An arginine stands out on a helix of the target, a CoA-binding domain protein from Aminomonas paucivorans, offering a binder both a positively charged tip and a long stalk to pack against. The site also takes in a nonpolar helical patch and an acidic loop. The binder is a nanobody, and residues are numbered sequentially along each chain rather than by an antibody scheme.

Target sequence: MTFEDIVRKWVCVPSRVALVGASPREDRPVSGIQAYLQARGFTVYPVNPAYRGASLGGVPCLGGLEDLPGPVDLVVLFLSPEKQAEALHQVRRLSPTPVVWFQPGAENPLGAENLRREGVEVVEDCILATHKRLCGKA

Starting nanobody: QVKLEESGGGLVQAGGSLRLSCAASGRTSGIDIMGWFRQTPGKERELVAAIILDDGATHYADSVKGRFTISRDNAKSTVYLQMNSLKPEDTAVYYCAAKDVLRGKAYWGPGTQVTVSS

Co-folded model of the target and the binder:
């Protein structure tokens, strides 16, 4: 799928999203992006082993992607590259394989290239800025 | 900077209603979301309701759905929380919050006490 196809299908229409690196801290971008997506009708699964079972954005935080209750369309990474290894391993075990979305601060050119060579759809962009720019009014 | 001023808290009997107001002033142009959080002693601050300022889309915690309504008045830079069918477990300090999501900045009001007696 092209970037435009991914955005039309999974960003401009509410979808199922795992947020990896979720935080209870309200001064972190991930917390605001969670609130934004939830208000737009997205089904959001916050994921962070440090906060397993805590209520983040009004929903239980999962310990890992293996704890997802079903398929997701997007896995959005807020982790710095040196902290991504386990999440990227877990993503490869998901079926169907979701789009892997690297947020600003999570950029991982080698990891992204490796995923693409395996046939995984990858985006390196800000999902909020993308939604505001490309999912505008009628 | 953004300044938030809350009002409307108080003591109410179970089953009653309160309306909270939060007025925003200062450099509000970068704010994407406003909302209400609450905190009880010994617990972490939790989201109650949020509203996206550009189109009014809302989100509620499951514990308040159907009882609380967040709204806004763009002309007054004010958000409201209408709290109906109040329960003793709604007793908390309620904080207004405003967020510049992309910059990761959050602004908080001083909080207002809501006490629901059984």
């Amino acid at each position: 799928m092209t970037f435009e196809d991914i955005v039309r299908k999974w960003v401009c229409v509410p979808s199922r999203v795992a947020l990896v690196g979720a935080s209870p801290r309200e001064d972190r971008p991930v917390s605001g992006i969670q609130a934004y997506l939830q208000a737009r009708g997205f089904t959001v699964y916050p994921v962070n082993p440090a906060y397993r079972g805590a209520s983040l954005g009004g929903v239980p935080c999962l310990g890992g992607l293996e704890d997802l209750p079903g398929p997701v369309d997007l896995v959005v990474l807020f982790l710095s590259p040196e902290k991504q290894a386990e999440a990227l391993h877990q993503v490869r075990r998901l079926s169907p394989t979701p789009v892997v979305w690297f947020q600003p601060g999570a950029e991982n050119p080698l990891g992204a290239e490796n995923l693409r060579r395996e046939g995984v759809e990858v985006v390196e962009d800000c999902i909020l800025a993308t939604h505001k720019r490309l999912c505008g009014k009628a | 900077q953004v300044k938030l001023e809350e009002s409307g808290g108080g003591l109410v009997q179970a089953g009653g209603s309160l309306r909270l107001s939060c007025a925003a002033s200062g450099r509000t142009s970068g704010i994407d979301i406003m909302g209400w959080f609450r905190q009880t002693p010994g617990k972490e601050r939790e989201l109650v309701a949020a509203i996206i300022l550009d189109d009014g889309a809302t989100h509620y915690a499951d514990s308040v759905k159907g009882r609380f309504t967040i709204s806004r008045d763009n002309a007054k830079s004010t958000v409201y929380l209408q709290m109906n069918s109040l329960k003793p477990e709604d007793t908390a300090v309620y904080y207004c919050a405003a967020k510049d999501v992309l910059r990761g900045k959050a602004y908080w009001g001083p909080g207002t006490q809501v006490t629901v007696s059984s």

The arginine is the target's Arg40, and the nanobody's CDR2 loop gathers around it, while CDR3 reaches from the target's Leu128 to its Glu26. All structures here are computed, and whether a mutation helps or harms binding is likewise a prediction that no experiment has checked. Each variant is made from the best design so far, called the template, and compared with it.

What happens when A57F puts an aromatic ring in place of the CDR2 alanine that rests on the target's Ala39? The variant scores below the template. It has no reliably predicted placement, so its contacts are unknown, but a phenylalanine may be too bulky to sit this close to the helix.

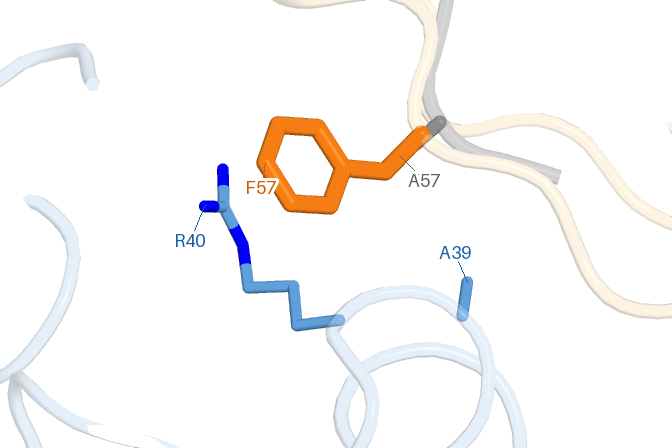
A57F beside target Ala39 and Arg40, with the old side chain in gray, the new one in orange and the target's residues in blue. Here and below, any dashes link polar atoms that lie close in one sampled model; the text counts only contacts that most of the models share.

The binder's Asp55 forms a salt bridge with target Arg40, and its Val101 lies against target Gly32, Ile33 and Leu128. How do D55S and V101D fare together? They score below the template, and the modelled complex is uncertain. Losing a charge pair could be costly, as could pushing a carboxylate into a nonpolar patch, and this variant cannot separate the two.

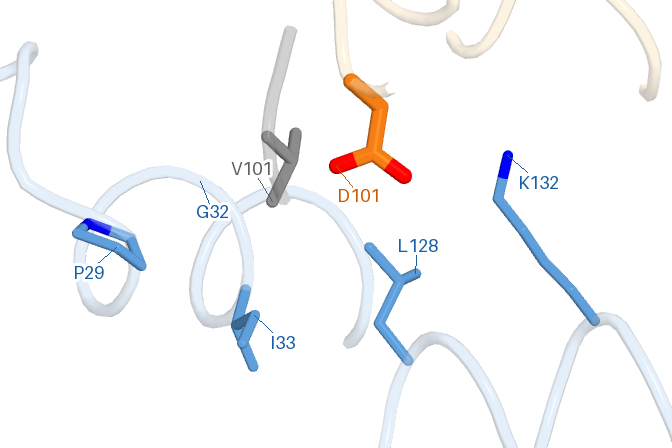
V101D, with the variant laid onto the earlier design's pose, near target Pro29, Gly32, Ile33, Leu128 and Lys132.

In CDR1, Ile33 leans on the target's Ala35 and Tyr36. What comes of shortening it by one carbon with I33V? The result scores below the template. No dependable structure emerges, though a plausible reading is that valine cannot reach as far across that surface.

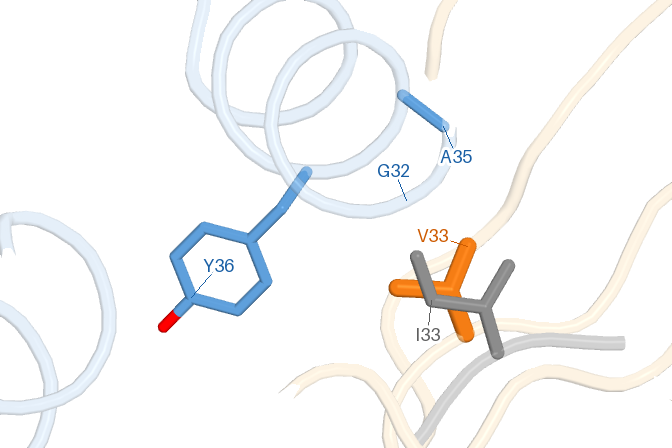
The binder's I33V next to target Gly32, Ala35 and Tyr36.

How does CDR3 respond to A106E, where the alanine only grazes the target's Glu26 and Asp27? This variant scores below the template, with its position on the target unresolved. A longer side chain may crowd the loop, and its negative charge could add repulsion from the acidic residues there.

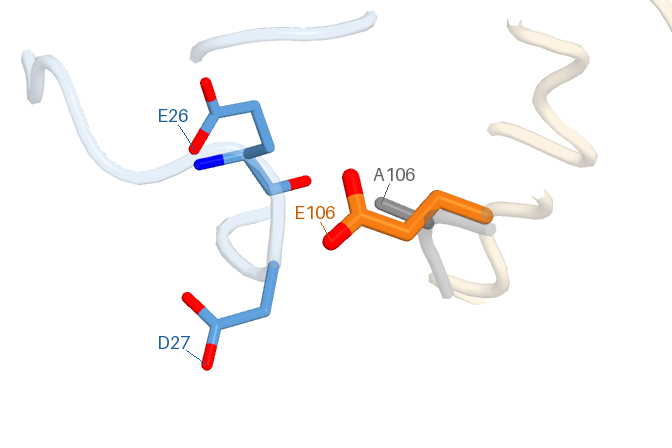
A106E beside target Glu26 and Asp27.

Suppose A57V enlarges the binder's alanine on target Ala39, while L102T replaces the leucine that touches target Leu128. Which way does the design move? It scores below the template, and the prediction settles on no clear arrangement. Valine may crowd the helix, or the shorter, more polar threonine may give up a useful hydrophobic contact.

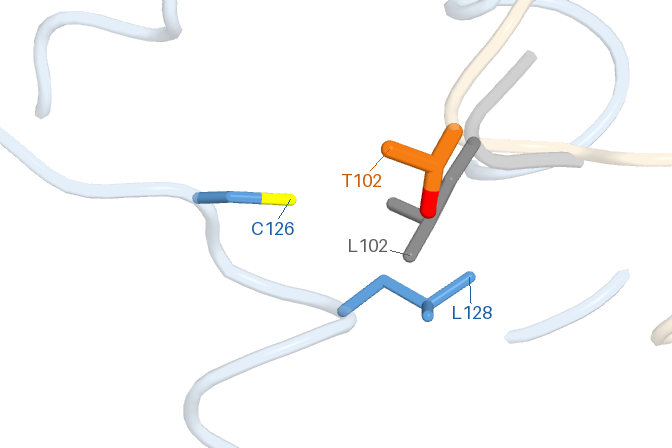
L102T near target Cys126 and Leu128.

The binder's Thr58 brushes target Ala39, much as its Ala106 brushes target Glu26 and Asp27. What do T58I and A106N do at these margins? The pair scores below the template and yields no trustworthy contacts. Asparagine is neutral, so charge repulsion is not the explanation here, but added bulk at either position could be.

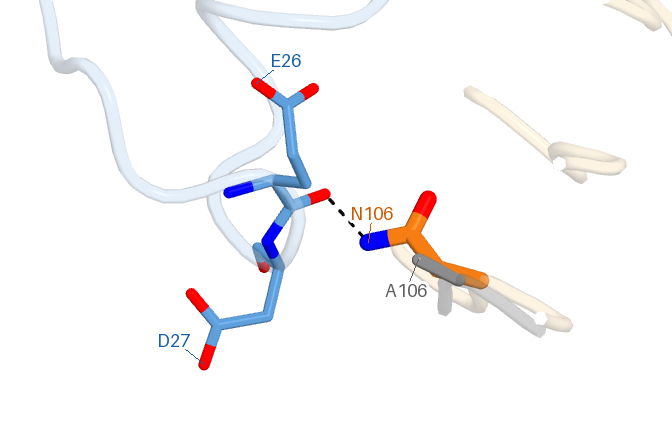
A106N alongside target Glu26 and Asp27.

What if A57L changes the residue on target Ala39, and G104H gives a side chain to the CDR3 glycine that skims target Asp27, Arg28 and Pro29? The variant scores below the template and cannot be placed with confidence. Phenylalanine, valine and leucine at binder position 57 have now all accompanied a decline, which suggests limited room, although only phenylalanine was tried alone.

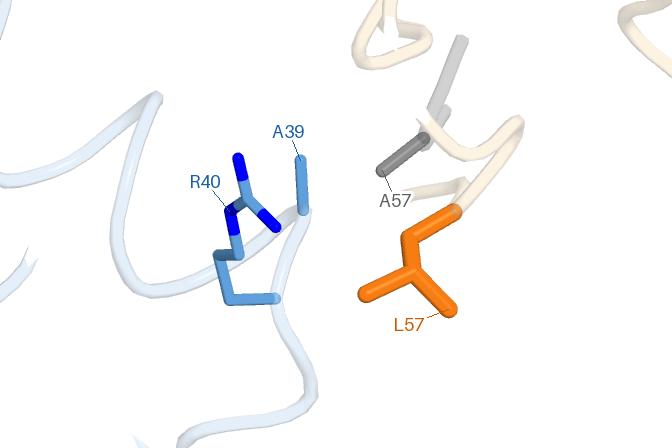
A57L beside target Ala39 and Arg40.

Ile52 of the binder nestles against the target's Tyr36, Ala39 and Arg40. How does I52L fare alongside A106K, which replaces the alanine at the edge of target Glu26 and Asp27? Together they score below the template, leaving the binding geometry in doubt. Lysine might seem a natural partner for an acidic loop, yet each larger residue tried at 106 has come with a decline. Leucine's different branching could equally be responsible.

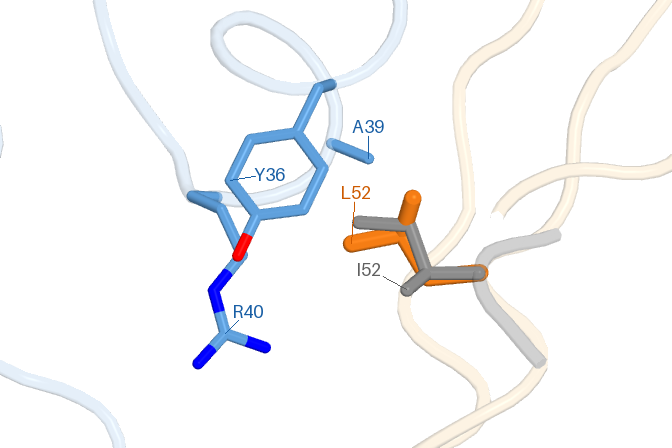
I52L against target Tyr36, Ala39 and Arg40.

Now T58S removes a methyl group from the threonine lightly touching target Ala39, and G104A adds one to the glycine skirting target Asp27, Arg28 and Pro29. What is the net effect? The variant scores above the template and takes its place, so both mutations carry forward.

The binder's Ser58 still makes only glancing contact, but its Ala104 now presses on target Asp27 and Pro29. Elsewhere, binder Leu47 leaves target Gly57, binder Ala57 leaves target Ala39, and binder Asp54 loses its salt bridge to target Arg40. The new methyl may fill a small gap and stiffen CDR3, though the gain cannot be assigned to either mutation alone.

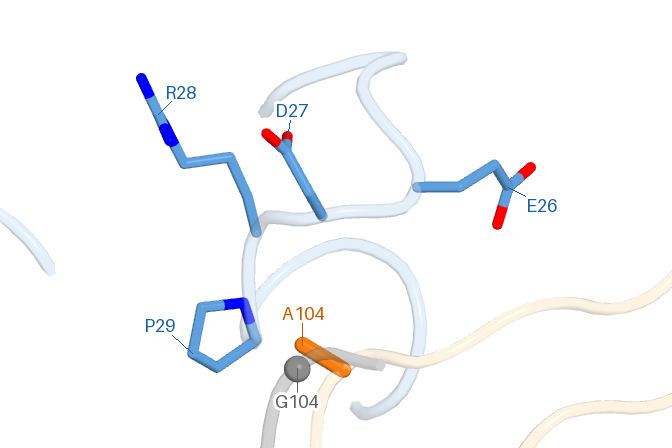
G104A beside target Glu26, Asp27, Arg28 and Pro29.

In this template, the binder's Lys99 pairs with the charge of target Glu26, hydrogen bonds to Ser31 and touches Gly32, while its Val101 still covers target Gly32, Ile33 and Leu128. What follows from K99H with V101M? The variant scores far below the template, and no convincing complex is predicted. Histidine is shorter than lysine and mostly uncharged, and flexible methionine lacks valine's compact branched shape, so either could disturb the fit.

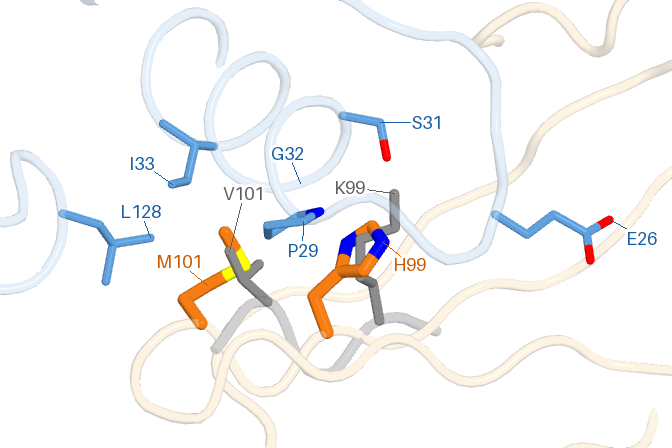
V101M and K99H among target Glu26, Pro29, Ser31, Gly32, Ile33 and Leu128.

And what of V101I alone, which adds one carbon to that same valine on target Gly32, Ile33 and Leu128? It scores far above the template and becomes the new one. Ile101 keeps those contacts and also reaches the target's Tyr36. The binder's His59 gains a hydrogen bond to target Gln38 and its Trp108 gains one to target Glu26, while its Lys99 loses the salt bridge to that glutamate. Isoleucine probably fills the nonpolar patch more completely while preserving valine's branch near the backbone, a feature that aspartate and methionine both lack.

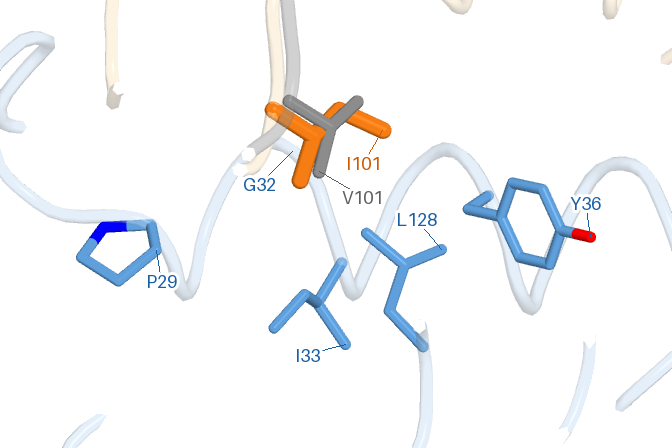
V101I among target Pro29, Gly32, Ile33, Tyr36 and Leu128.

What happens if D55I replaces the aspartate paired with target Arg40, and S58T restores threonine where serine scarcely meets target Ala39? This variant scores far below the template, with no placement firm enough to interpret. Both variants that remove the binder's Asp55 have declined, which points to its salt bridge. Each carried a second mutation, however, so the case is not proven.

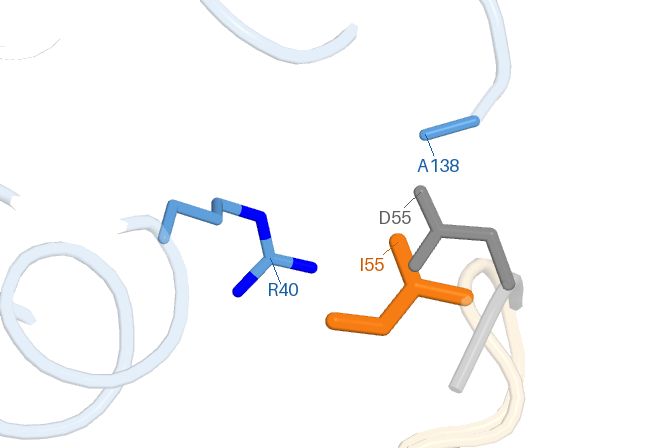
D55I shown with target Arg40 and Ala138.

How does the design take I52S, which puts a small polar residue where isoleucine lies across target Tyr36, Ala39 and Arg40? It scores far below the template. Ser52 hydrogen bonds to target Arg40, and the binder's Asp54 gains salt bridges to target Arg40 and Lys132, but the isoleucine's packing is gone, as is the hydrogen bond from binder His59 to target Gln38. The new polar contacts, which must compete with water, apparently cannot make up for a well-fitted hydrophobic side chain.

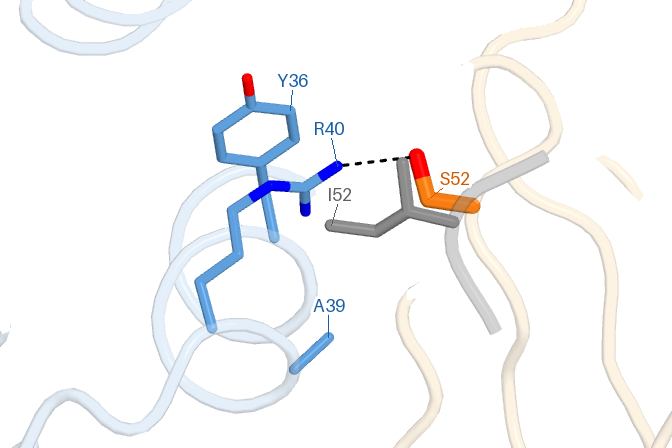
I52S beside target Tyr36, Ala39 and Arg40.

The template's Asp54 makes only faint contact with target Lys132. What does D54Y do there? The variant scores below the template. Tyr54 merely grazes target Arg40, and binder His59 again loses its hydrogen bond to target Gln38. The ring seems to add bulk without finding a surface to lie on.

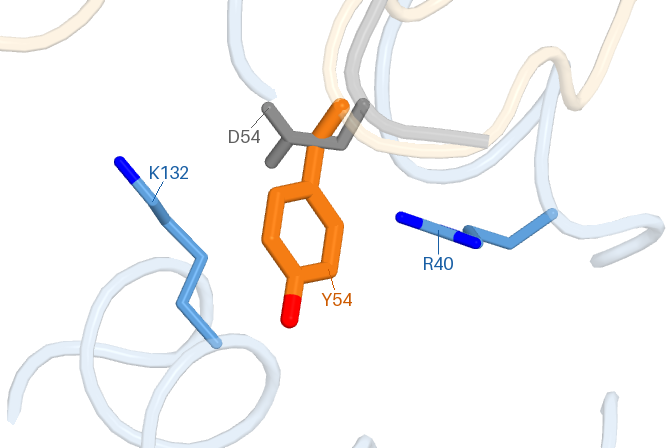
D54Y near target Arg40 and Lys132.

What about D54N at that same aspartate near target Lys132, combined with K99R at the lysine that hydrogen bonds to target Ser31? The variant scores about level with the template, which is kept. Asn54 hydrogen bonds to target Arg40, while Arg99 keeps the bond to target Ser31, rests against that residue and also bonds to the backbone of target Glu26. The hydrogen bond from binder His59 to target Gln38 is lost. Gains and losses may cancel, but the contacts alone do not settle this.

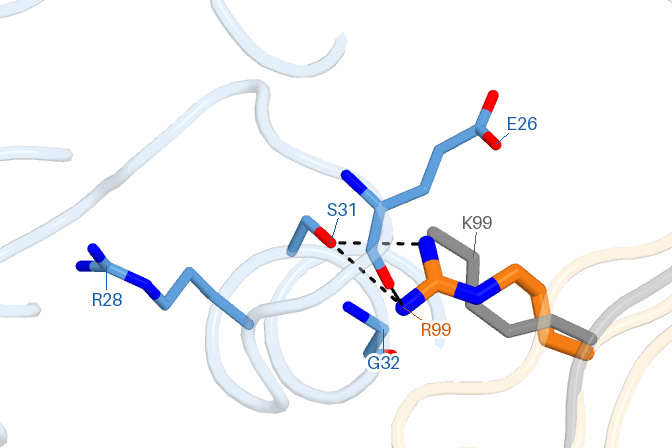
K99R among target Glu26, Arg28, Ser31 and Gly32.

The best design overall carries T58S, V101I and G104A. It scores far above the starting nanobody, and its interface is predicted with confidence.

Final nanobody: QVKLEESGGGLVQAGGSLRLSCAASGRTSGIDIMGWFRQTPGKERELVAAIILDDGASHYADSVKGRFTISRDNAKSTVYLQMNSLKPEDTAVYYCAAKDILRAKAYWGPGTQVTVSS

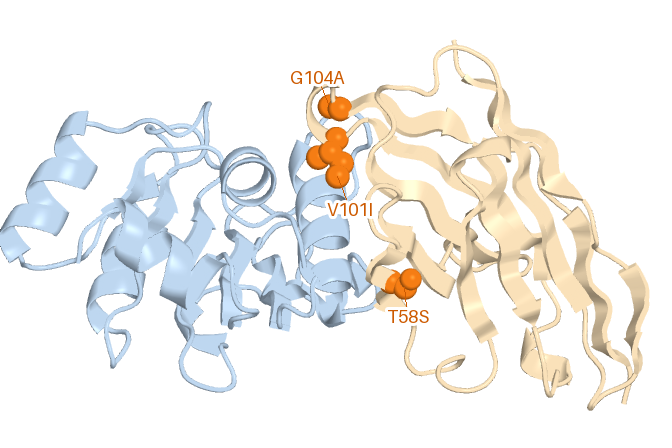
The whole final complex, with the target in pale blue, the binder in pale orange and the side chains that differ from the start as orange spheres.

Against this target, the predictions favor closely fitted hydrophobic side chains at the center of the interface. The clearest cases are isoleucine at binder position 101, covering target Gly32, Ile33, Tyr36 and Leu128, and isoleucine at 52, lying on target Tyr36, Ala39 and Arg40. The binder's own Ile33, on target Ala35, is preferred to valine, and its Leu102 adds packing on target Leu128.

Around that center, the favored design pairs binder Asp55 with target Arg40 and binder Asp32 with target Lys132, although Asp32 was never varied. The binder's His59, Lys99 and Trp108 supply hydrogen bonds to target Gln38, Ser31 and Glu26, respectively. At the margins the predictions lean toward small residues, with alanine at binder positions 57, 104 and 106 and serine at 58, though much of that evidence comes from paired mutations.

The predictions argue against bulk at binder positions 57 and 106, tyrosine at 54 and trading the packing at 52 for polar contacts. More tentatively, they disfavor removing the charge at 55, placing histidine at 99, or placing aspartate or methionine at 101.